# A minibinder against the strand and helix of a DUF4180 domain

A phenylalanine on one of the target's strands marks this site, with an isoleucine two positions along and a helix bearing leucine, valine, lysine and arginine nearby. The target is a DUF4180 domain-containing protein from Treponemataceae, and the binder has 94 residues. Every structure and change in binding described here comes from computation, not measurement.

Target sequence: METREFNIQGIRILEILDEDLILNGPQDLLDIVSDYSIKRIVFRKEQITGDFFDLSTGLAGEILQKASNYKLYIGIVGDFENLESKSLRDFIWESNQTRQIVFKKTVKEVLRAFVK

Starting binder: MSKKTLSIDLVPEDGEGSLDVVIKAEDDSEEEYIIDSKELKEIVKSLRKNKKASFGFLDEDGDIKLFSIQTDSDNPKDIKASDIKKGKVKIELI

Computed backbone of the complex, before any changes:
């Protein structure tokens, strides 16, 4: 799997570069953590199953619960402007406040969220 | 817009110290960052494993400054911290 690792002020962060990778559930997240021993992981929006962004599936909650239990931090890079779903917009806004999962337009913005 | 010059020195030069990173702009302003010995060891590990490493800093404005270090060595497992210098590795702003 193609990746890039960052070290920022002693904080290790893994970016997933494999364009064919799709995060389909909490187990995929745990597998990456186990393989790399890194707790801060950056995905692109296109690497996340669409079911995550449909809140009625419950998948976002399952991943959030796993991340919380294992003290994992997830950054998702993409365009999150002009989303039609109010519940999704509210979820994203709240997630950016608590920082367990952050949604940012650029990799550098995710990195900044992880180290502040 | 402005071209920036990157200077990187090991401090102390015996290979167990820290790495001093200086970014100099065309207007002679300078930004200086220190990579401590713990971070330097992680960079060396990444170079040995992958022939490359990425590292960065949070500046006073809250912005991330990122750098890439790469080696073309045929024997990357033999890389030491003292090899992280001009002419031995390629270092670039990202």
């Amino acid at each position: 799997m193609e990746t890039r690792e960052f070290n920022i002020q002693g904080i290790r962060i893994l970016e997933i570069l494999d364009e064919d990778l799709i995060l389909n559930g909490p187990q995929d997240l745990l597998d990456i953590v186990s393989d790399y021993s890194i707790k801060r992981i950056v995905f692109r929006k296109e690497q996340i199953t669409g079911d995550f962004f449909d809140l009625s599936t419950g998948l976002a909650g399952e991943i959030l619960q796993k991340a919380s239990n294992y003290k994992l931090y997830i950054g998702i890079v993409g365009d999150f402007e002009n989303l039609e779903s109010k519940s999704l917009r509210d979820f994203i806004w709240e997630s950016n406040q608590t920082r367990q999962i952050v949604f940012k337009k650029t990799v550098k913005e995710v990195l900044r969220a992880f180290v502040k | 817009m402005s071209k920036k010059t990157l200077s990187i020195d090991l401090v102390p030069e015996d290979g167990e110290g820290s790495l001093d990173v200086v970014i100099k702009a065309e207007d002679d302003s300078e930004e200086e960052y220190i990579i401590d010995s713990k971070e330097l060891k992680e960079i060396v590990k990444s170079l040995r494993k992958n022939k490359k490493a990425s590292f960065g800093f949070l500046d006073e404005d809250g912005d991330i400054k990122l750098f890439s270090i790469q080696t073309d060595s045929d024997n990357p497992k033999d890389i030491k911290a003292s090899d992280i210098k001009k002419g031995k590795v390629k270092i670039e702003l990202i």

At the outset, the binder's fourth strand pairs backbone to backbone with target N7. Its fifth strand presents I64 and L66 to target F6, I8, K108, L111 and R112, and its first helix reaches the target loop at Q9 and G10. Each step makes substitutions in the parent, the best design so far, and is compared with it.

## The patch between strand and helix

Step 1 combines F55→H, L66→E and I94→G, and my read is a probable large loss in affinity. The variant has no reliable pose, and the parent stays. Binder F55, on the fourth strand, only grazes target N7, as the terminal I94 does R4 and K108. L66, however, rests against target F6, I8, K108 and L111. A carboxylate in that greasy patch is the likeliest problem, though the substitutions are not tested separately.

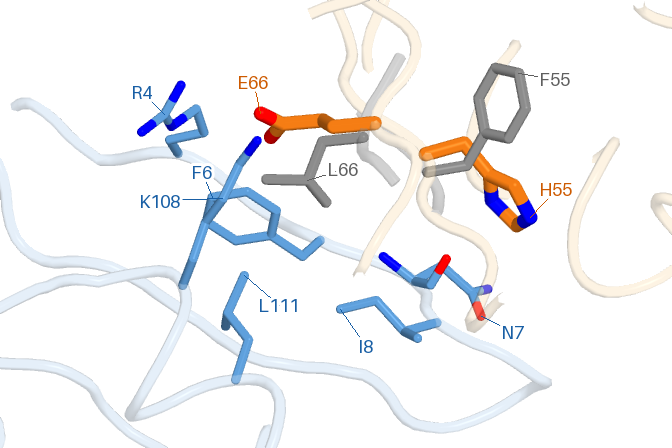
Binder L66→E and F55→H near target F6, N7, I8 and L111, with old side chains gray, new ones orange and target residues blue. Only one of the repeated predictions is pictured each time, with dashes for its possible hydrogen bonds; the text counts only contacts that most of the models share.

In step 2, adding S46→E and I64→L is predicted to make binding tighter. I64 touches target I8, L111 and R112; leucine keeps I8 and L111, and trades R112 for packing and a backbone hydrogen bond with K108. Binder G56 also gains a backbone hydrogen bond with target Q9. On the first helix, position 46 goes from no lasting contact to lying against target E5, despite their shared charge. Leucine may seat the strand better, but either substitution could contribute, and both enter the new parent.

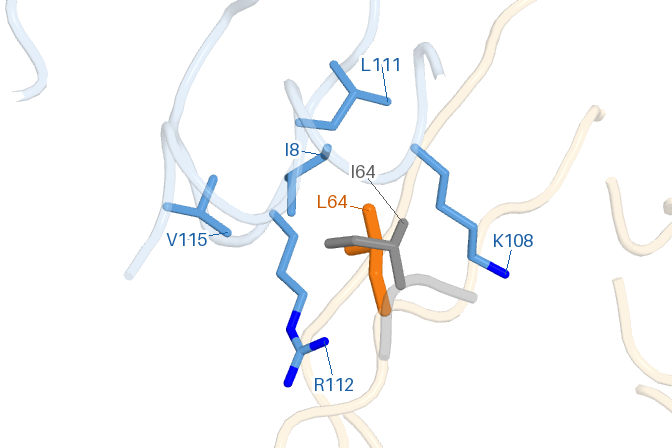
Binder I64→L among target I8, K108, L111, R112 and V115.

After step 3, M1→F with L66→I, predicted binding is tentatively reduced. Neither residue at the binder's N-terminus holds a contact. I66 keeps target F6 and K108 but loses I8 and L111, and binder E46 leaves target E5. Isoleucine branches closer to the backbone than leucine, which may limit its reach into the patch. The parent is kept.

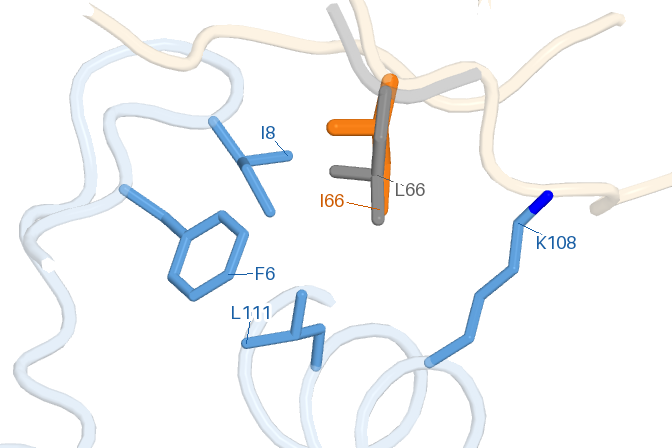
Binder L66→I beside target F6, I8, K108 and L111.

The modeled interface after step 4, E42→K, F55→Y and L66→A, is plausibly much less stable. No convincing pose emerges, so none is retained. In the parent, E42 on the first helix forms a salt bridge with target R12, which lysine could repel instead. Tyrosine adds a hydroxyl to the ring touching target N7, while alanine removes most of the side chain covering the hydrophobic patch. Any of these could contribute.

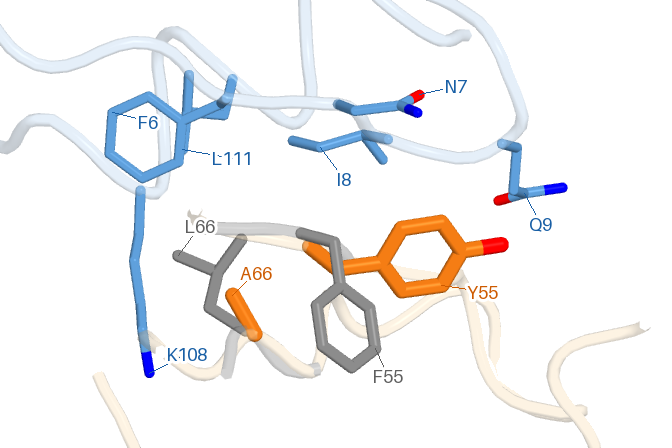
Binder L66→A and F55→Y near target F6, N7, I8 and L111.

When step 5 is modeled, with E39→F, I43→N and L64→I, the complex is destabilized. On the first helix, F39 keeps target N7 and Q9 but loses G10, while N43 sits against N7, which isoleucine only brushed. I64 retains target L111 and exchanges I8 and K108 for R112. Binder I94 gains a backbone hydrogen bond to target K108, but L66 loses target I8 and E46 loses target E5. Poorer coverage of I8 may contribute, though the cause is not isolated. The parent stands.

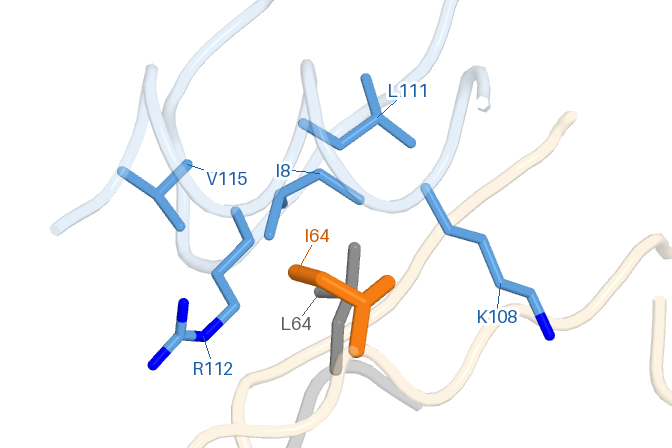
Binder L64→I with target I8, K108, L111 and R112.

Step 6 brings E46→M, L58→F and L66→E, and I read the prediction as a probable steep drop in affinity. It yields no dependable pose and is discarded. Methionine removes the like charge beside target E5, and phenylalanine enlarges a fourth-strand residue that touches target V115. Glutamate again replaces the leucine in the hydrophobic patch, making it the common suspect with step 1.

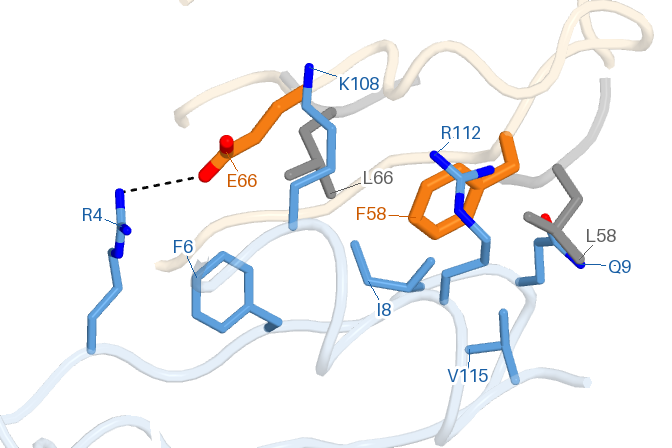
Binder L58→F and L66→E near target F6, I8, Q9 and V115.

## The polar rim and the binder's first helix

Adding E46→R and G62→R in step 7 is expected to weaken binding. R46 turns the like-charge pairing with target E5 into a salt bridge. At position 62, on the fifth strand, arginine keeps the backbone hydrogen bond to target R112 and touches K116, but puts a positive charge next to R112. That repulsion, or the loss of glycine's flexibility, may outweigh the new bridge. Neither is carried forward.

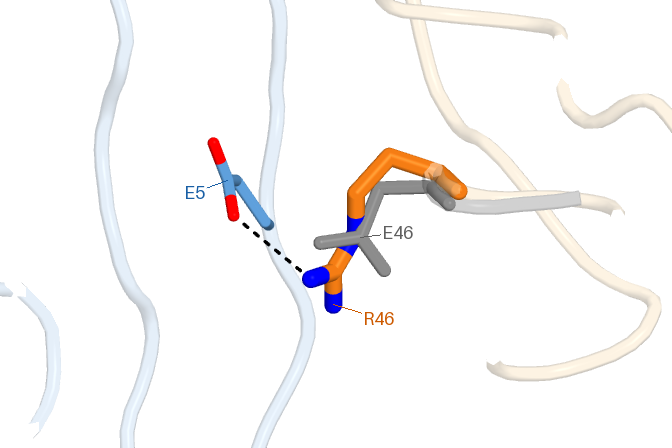
Binder E46→R beside target E5.

Predicted binding after step 8, E39→V with L64→I, is tentatively unchanged, so the parent remains. V39 keeps target N7 and gives up Q9 and G10. I64 repeats its shift from target I8 and K108 toward R112; binder L66 again loses target I8, and I94 again bonds to K108. Either valine offsets a cost at 64, or isoleucine costs little and the other substitutions explain step 5.

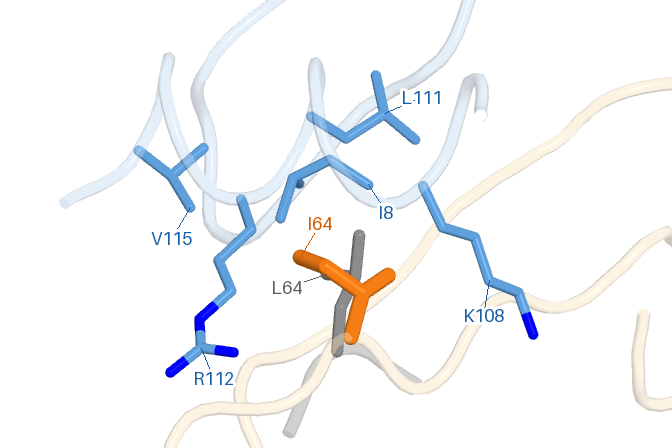
Binder L64→I among target I8, K108, L111, R112 and V115.

With G15→K, E39→M and Q70→F in step 9, the computed interface is plausibly more stable, and all three join the parent. Position 15, in a loop, and position 70, on the fifth strand, have no persistent target contact before or after. M39 touches target N7, whereas glutamate also reached Q9 and G10. These contacts do not explain the gain.

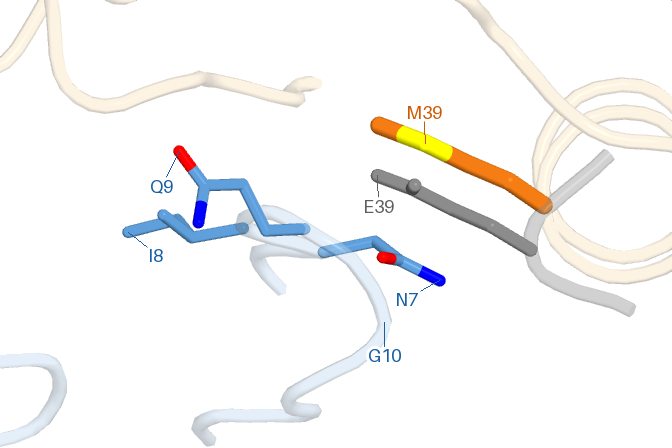
Binder E39→M near target N7, Q9 and G10.

## The paired strands and their flanks

Modeling step 10, E42→D, G56→A and D63→P, greatly destabilizes the complex. No credible pose is found, and the parent is retained. Binder E42 now only skims target N7 and R12, and D63, on the fifth strand, is marginal at R112. G56 pairs its backbone with target N7 and Q9, where even a methyl group may crowd the strands. Proline could separately distort the fifth strand.

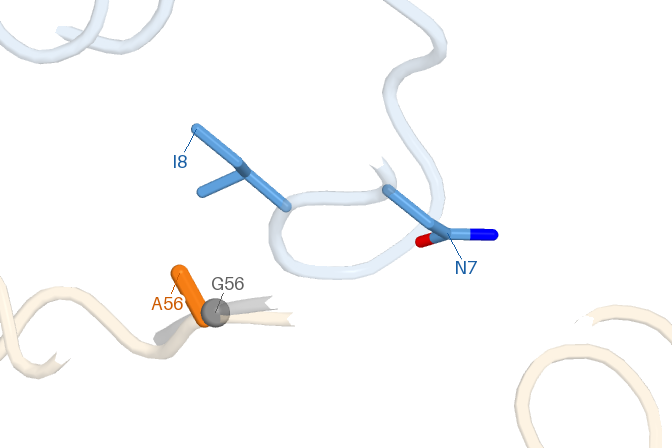
Binder G56→A beside target N7 and I8.

My read on step 11, M39→I with L58→E, is a probable large loss of affinity. I39 moves from target N7 to Q9 and G10. E58 keeps the backbone hydrogen bond to target Q9 but loses leucine's contact with V115, and binder F57 comes away from Q9. A charged side chain is a poor partner for valine, which could account for much of the loss. Both are dropped.

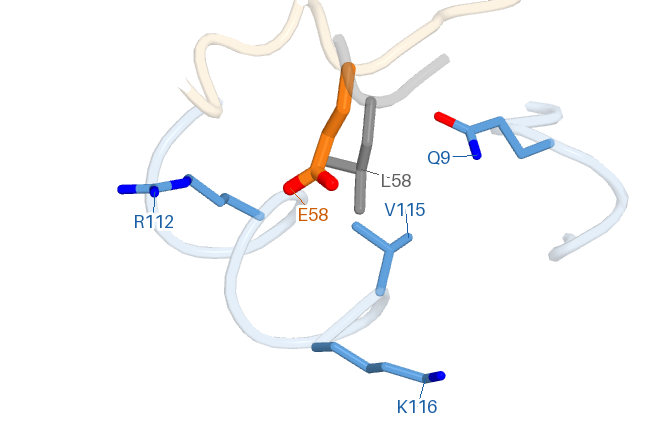
Binder L58→E near target Q9, R112, V115 and K116.

Adding E42→H, S54→R and G56→S in step 12 should, by prediction, make binding far weaker. The variant lacks a trustworthy pose and is set aside. Histidine replaces a glutamate with only faint contacts. Binder S54, on the fourth strand, lies against target F6 and pairs with N7, so arginine there would bring a positive charge near target R4. Serine also adds bulk at the pairing glycine.

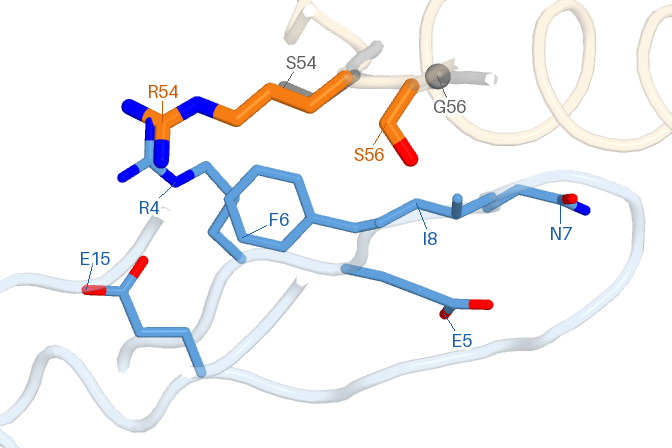
Binder S54→R and G56→S, laid onto the parent's pose, with target R4, F6, N7 and I8.

Computed binding after step 13, E42→F, F57→G and L66→F, is tentatively much reduced. With no settled pose, the parent continues. Position 42 exchanges a charge for a ring near target N7 and R12. Glycine removes the fourth-strand side chain that touches target Q9 and may loosen the binder's own sheet. Phenylalanine at 66 is hydrophobic, but may be too broad for leucine's space.

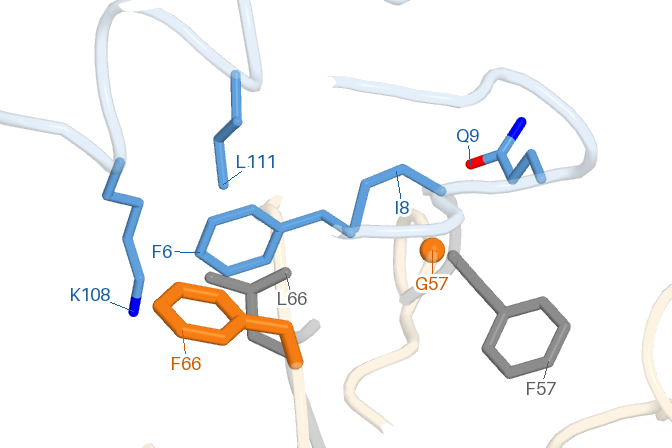
Binder L66→F and F57→G near target F6, I8, Q9 and L111.

The predicted interface after step 14, E42→L, G56→I and D63→E, is plausibly far less stable. Again no pose is well supported, and nothing is kept. The parent's side chains at 42 and 63 hardly engage the target, so suspicion falls on the branched isoleucine at 56, where the backbone must approach target N7 and Q9.

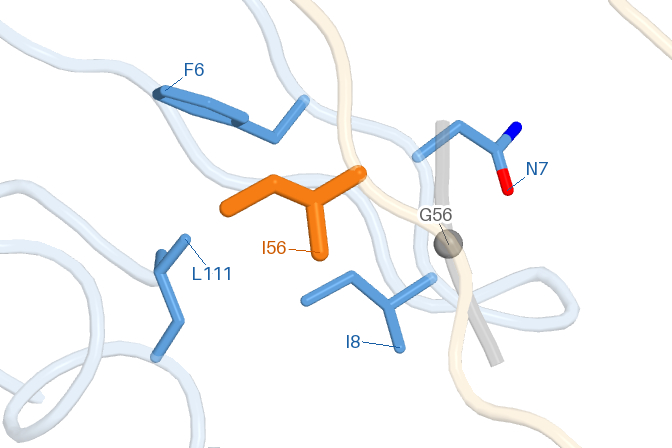
Binder G56→I with target F6, N7, I8 and L111.

When D63→E and L64→F are modeled in step 15, the complex is strongly destabilized. E63 turns a glancing contact with target R112 into a salt bridge. F64 keeps target I8, K108 and L111 and adds R112 and V115, but binder L66 loses target F6. The ring may displace its neighbor, so wider contact need not mean a better fit. The parent is unchanged.

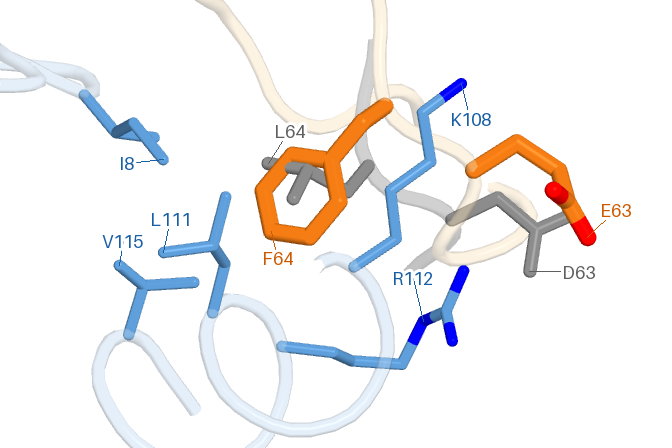
Binder L64→F and D63→E beside target I8, K108, L111, R112 and V115.

For step 16, G56→D, F57→L and L64→K, my read is a probable severe loss in affinity. No reliable pose results, and the variant is dropped. Aspartate puts a charge at the strand pairing, and leucine shrinks the side chain against target Q9. Lysine replaces the leucine on target I8 and L111, close to the positive K108 and R112. Their separate costs are unknown.

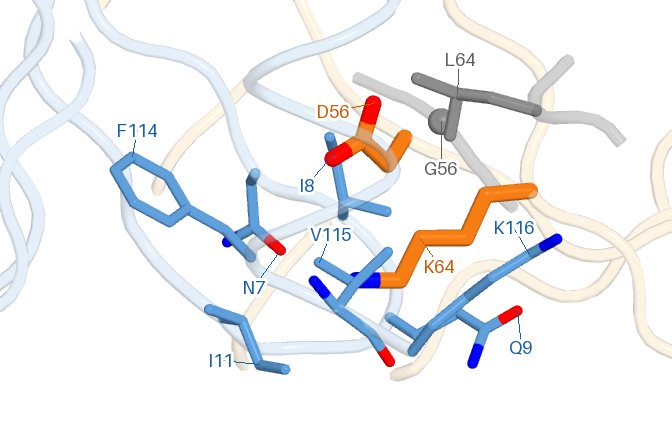
Binder L64→K and G56→D, laid onto the parent's pose, near target N7, I8, Q9 and V115.

Adding E42→D, S54→D and K65→E in step 17 is predicted to tighten binding, and all three are kept. D42 forms a hydrogen bond with target N7, which glutamate only grazed. D54 preserves serine's contact with target F6 and its pairing with N7, and adds a salt bridge to R4. Position 65, on the fifth strand, has no lasting contact either way. Binder M39 gains target Q9, while L66 loses I8. The new polar bonds offer a reasonable explanation, and suggest that E42→D was not the main problem in step 10.

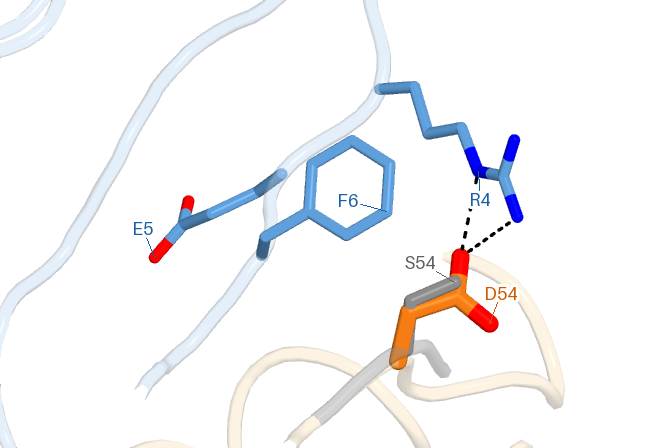
Binder S54→D beside target R4, E5 and F6.

## The whole interface

The step 17 design is the best overall, with a confidently modeled interface and much better predicted binding than the start. It carries G15→K, E39→M, E42→D, S46→E, S54→D, I64→L, K65→E and Q70→F.

Final binder: MSKKTLSIDLVPEDKEGSLDVVIKAEDDSEEEYIIDSKMLKDIVKELRKNKKADFGFLDEDGDLELFSIFTDSDNPKDIKASDIKKGKVKIELI

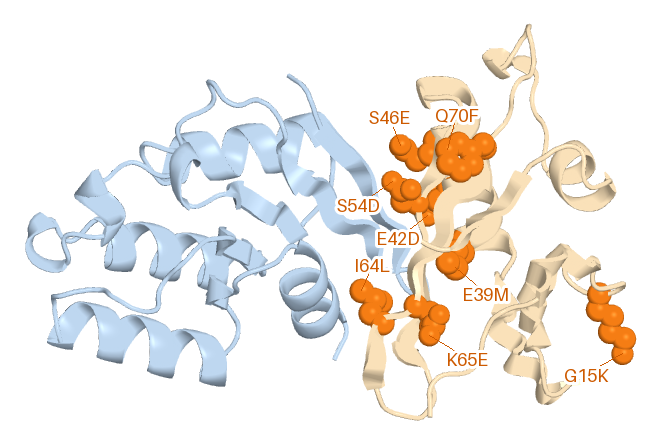
The final complex, with the target pale blue, the binder pale orange and side chains that differ from the start as orange spheres.

The predictions favor a binder whose fourth strand pairs with target N7 and Q9, with glycine at 56. Every variant with a side chain there loses its pose, although each also carries other substitutions. Around that pairing, they favor F57 against target Q9 and L58 against V115.

On the fifth strand, they favor leucines at 64 and 66, which together cover target I8, K108 and L111. No variant replacing L66 matches its parent, while isoleucine at 64 can be tolerated. Charged or aromatic residues at 58, 64 and 66 appear only in much poorer designs and are best avoided.

At the rim, the predictions favor short acidic side chains, with D54 facing target R4 and D42 bonding to N7, alongside methionine at 39, though none is tested alone. An added salt bridge is not enough by itself: designs that gain one at 46 or 63 still fall behind. What this target appears to want first is close backbone pairing and leucine-sized hydrophobic packing.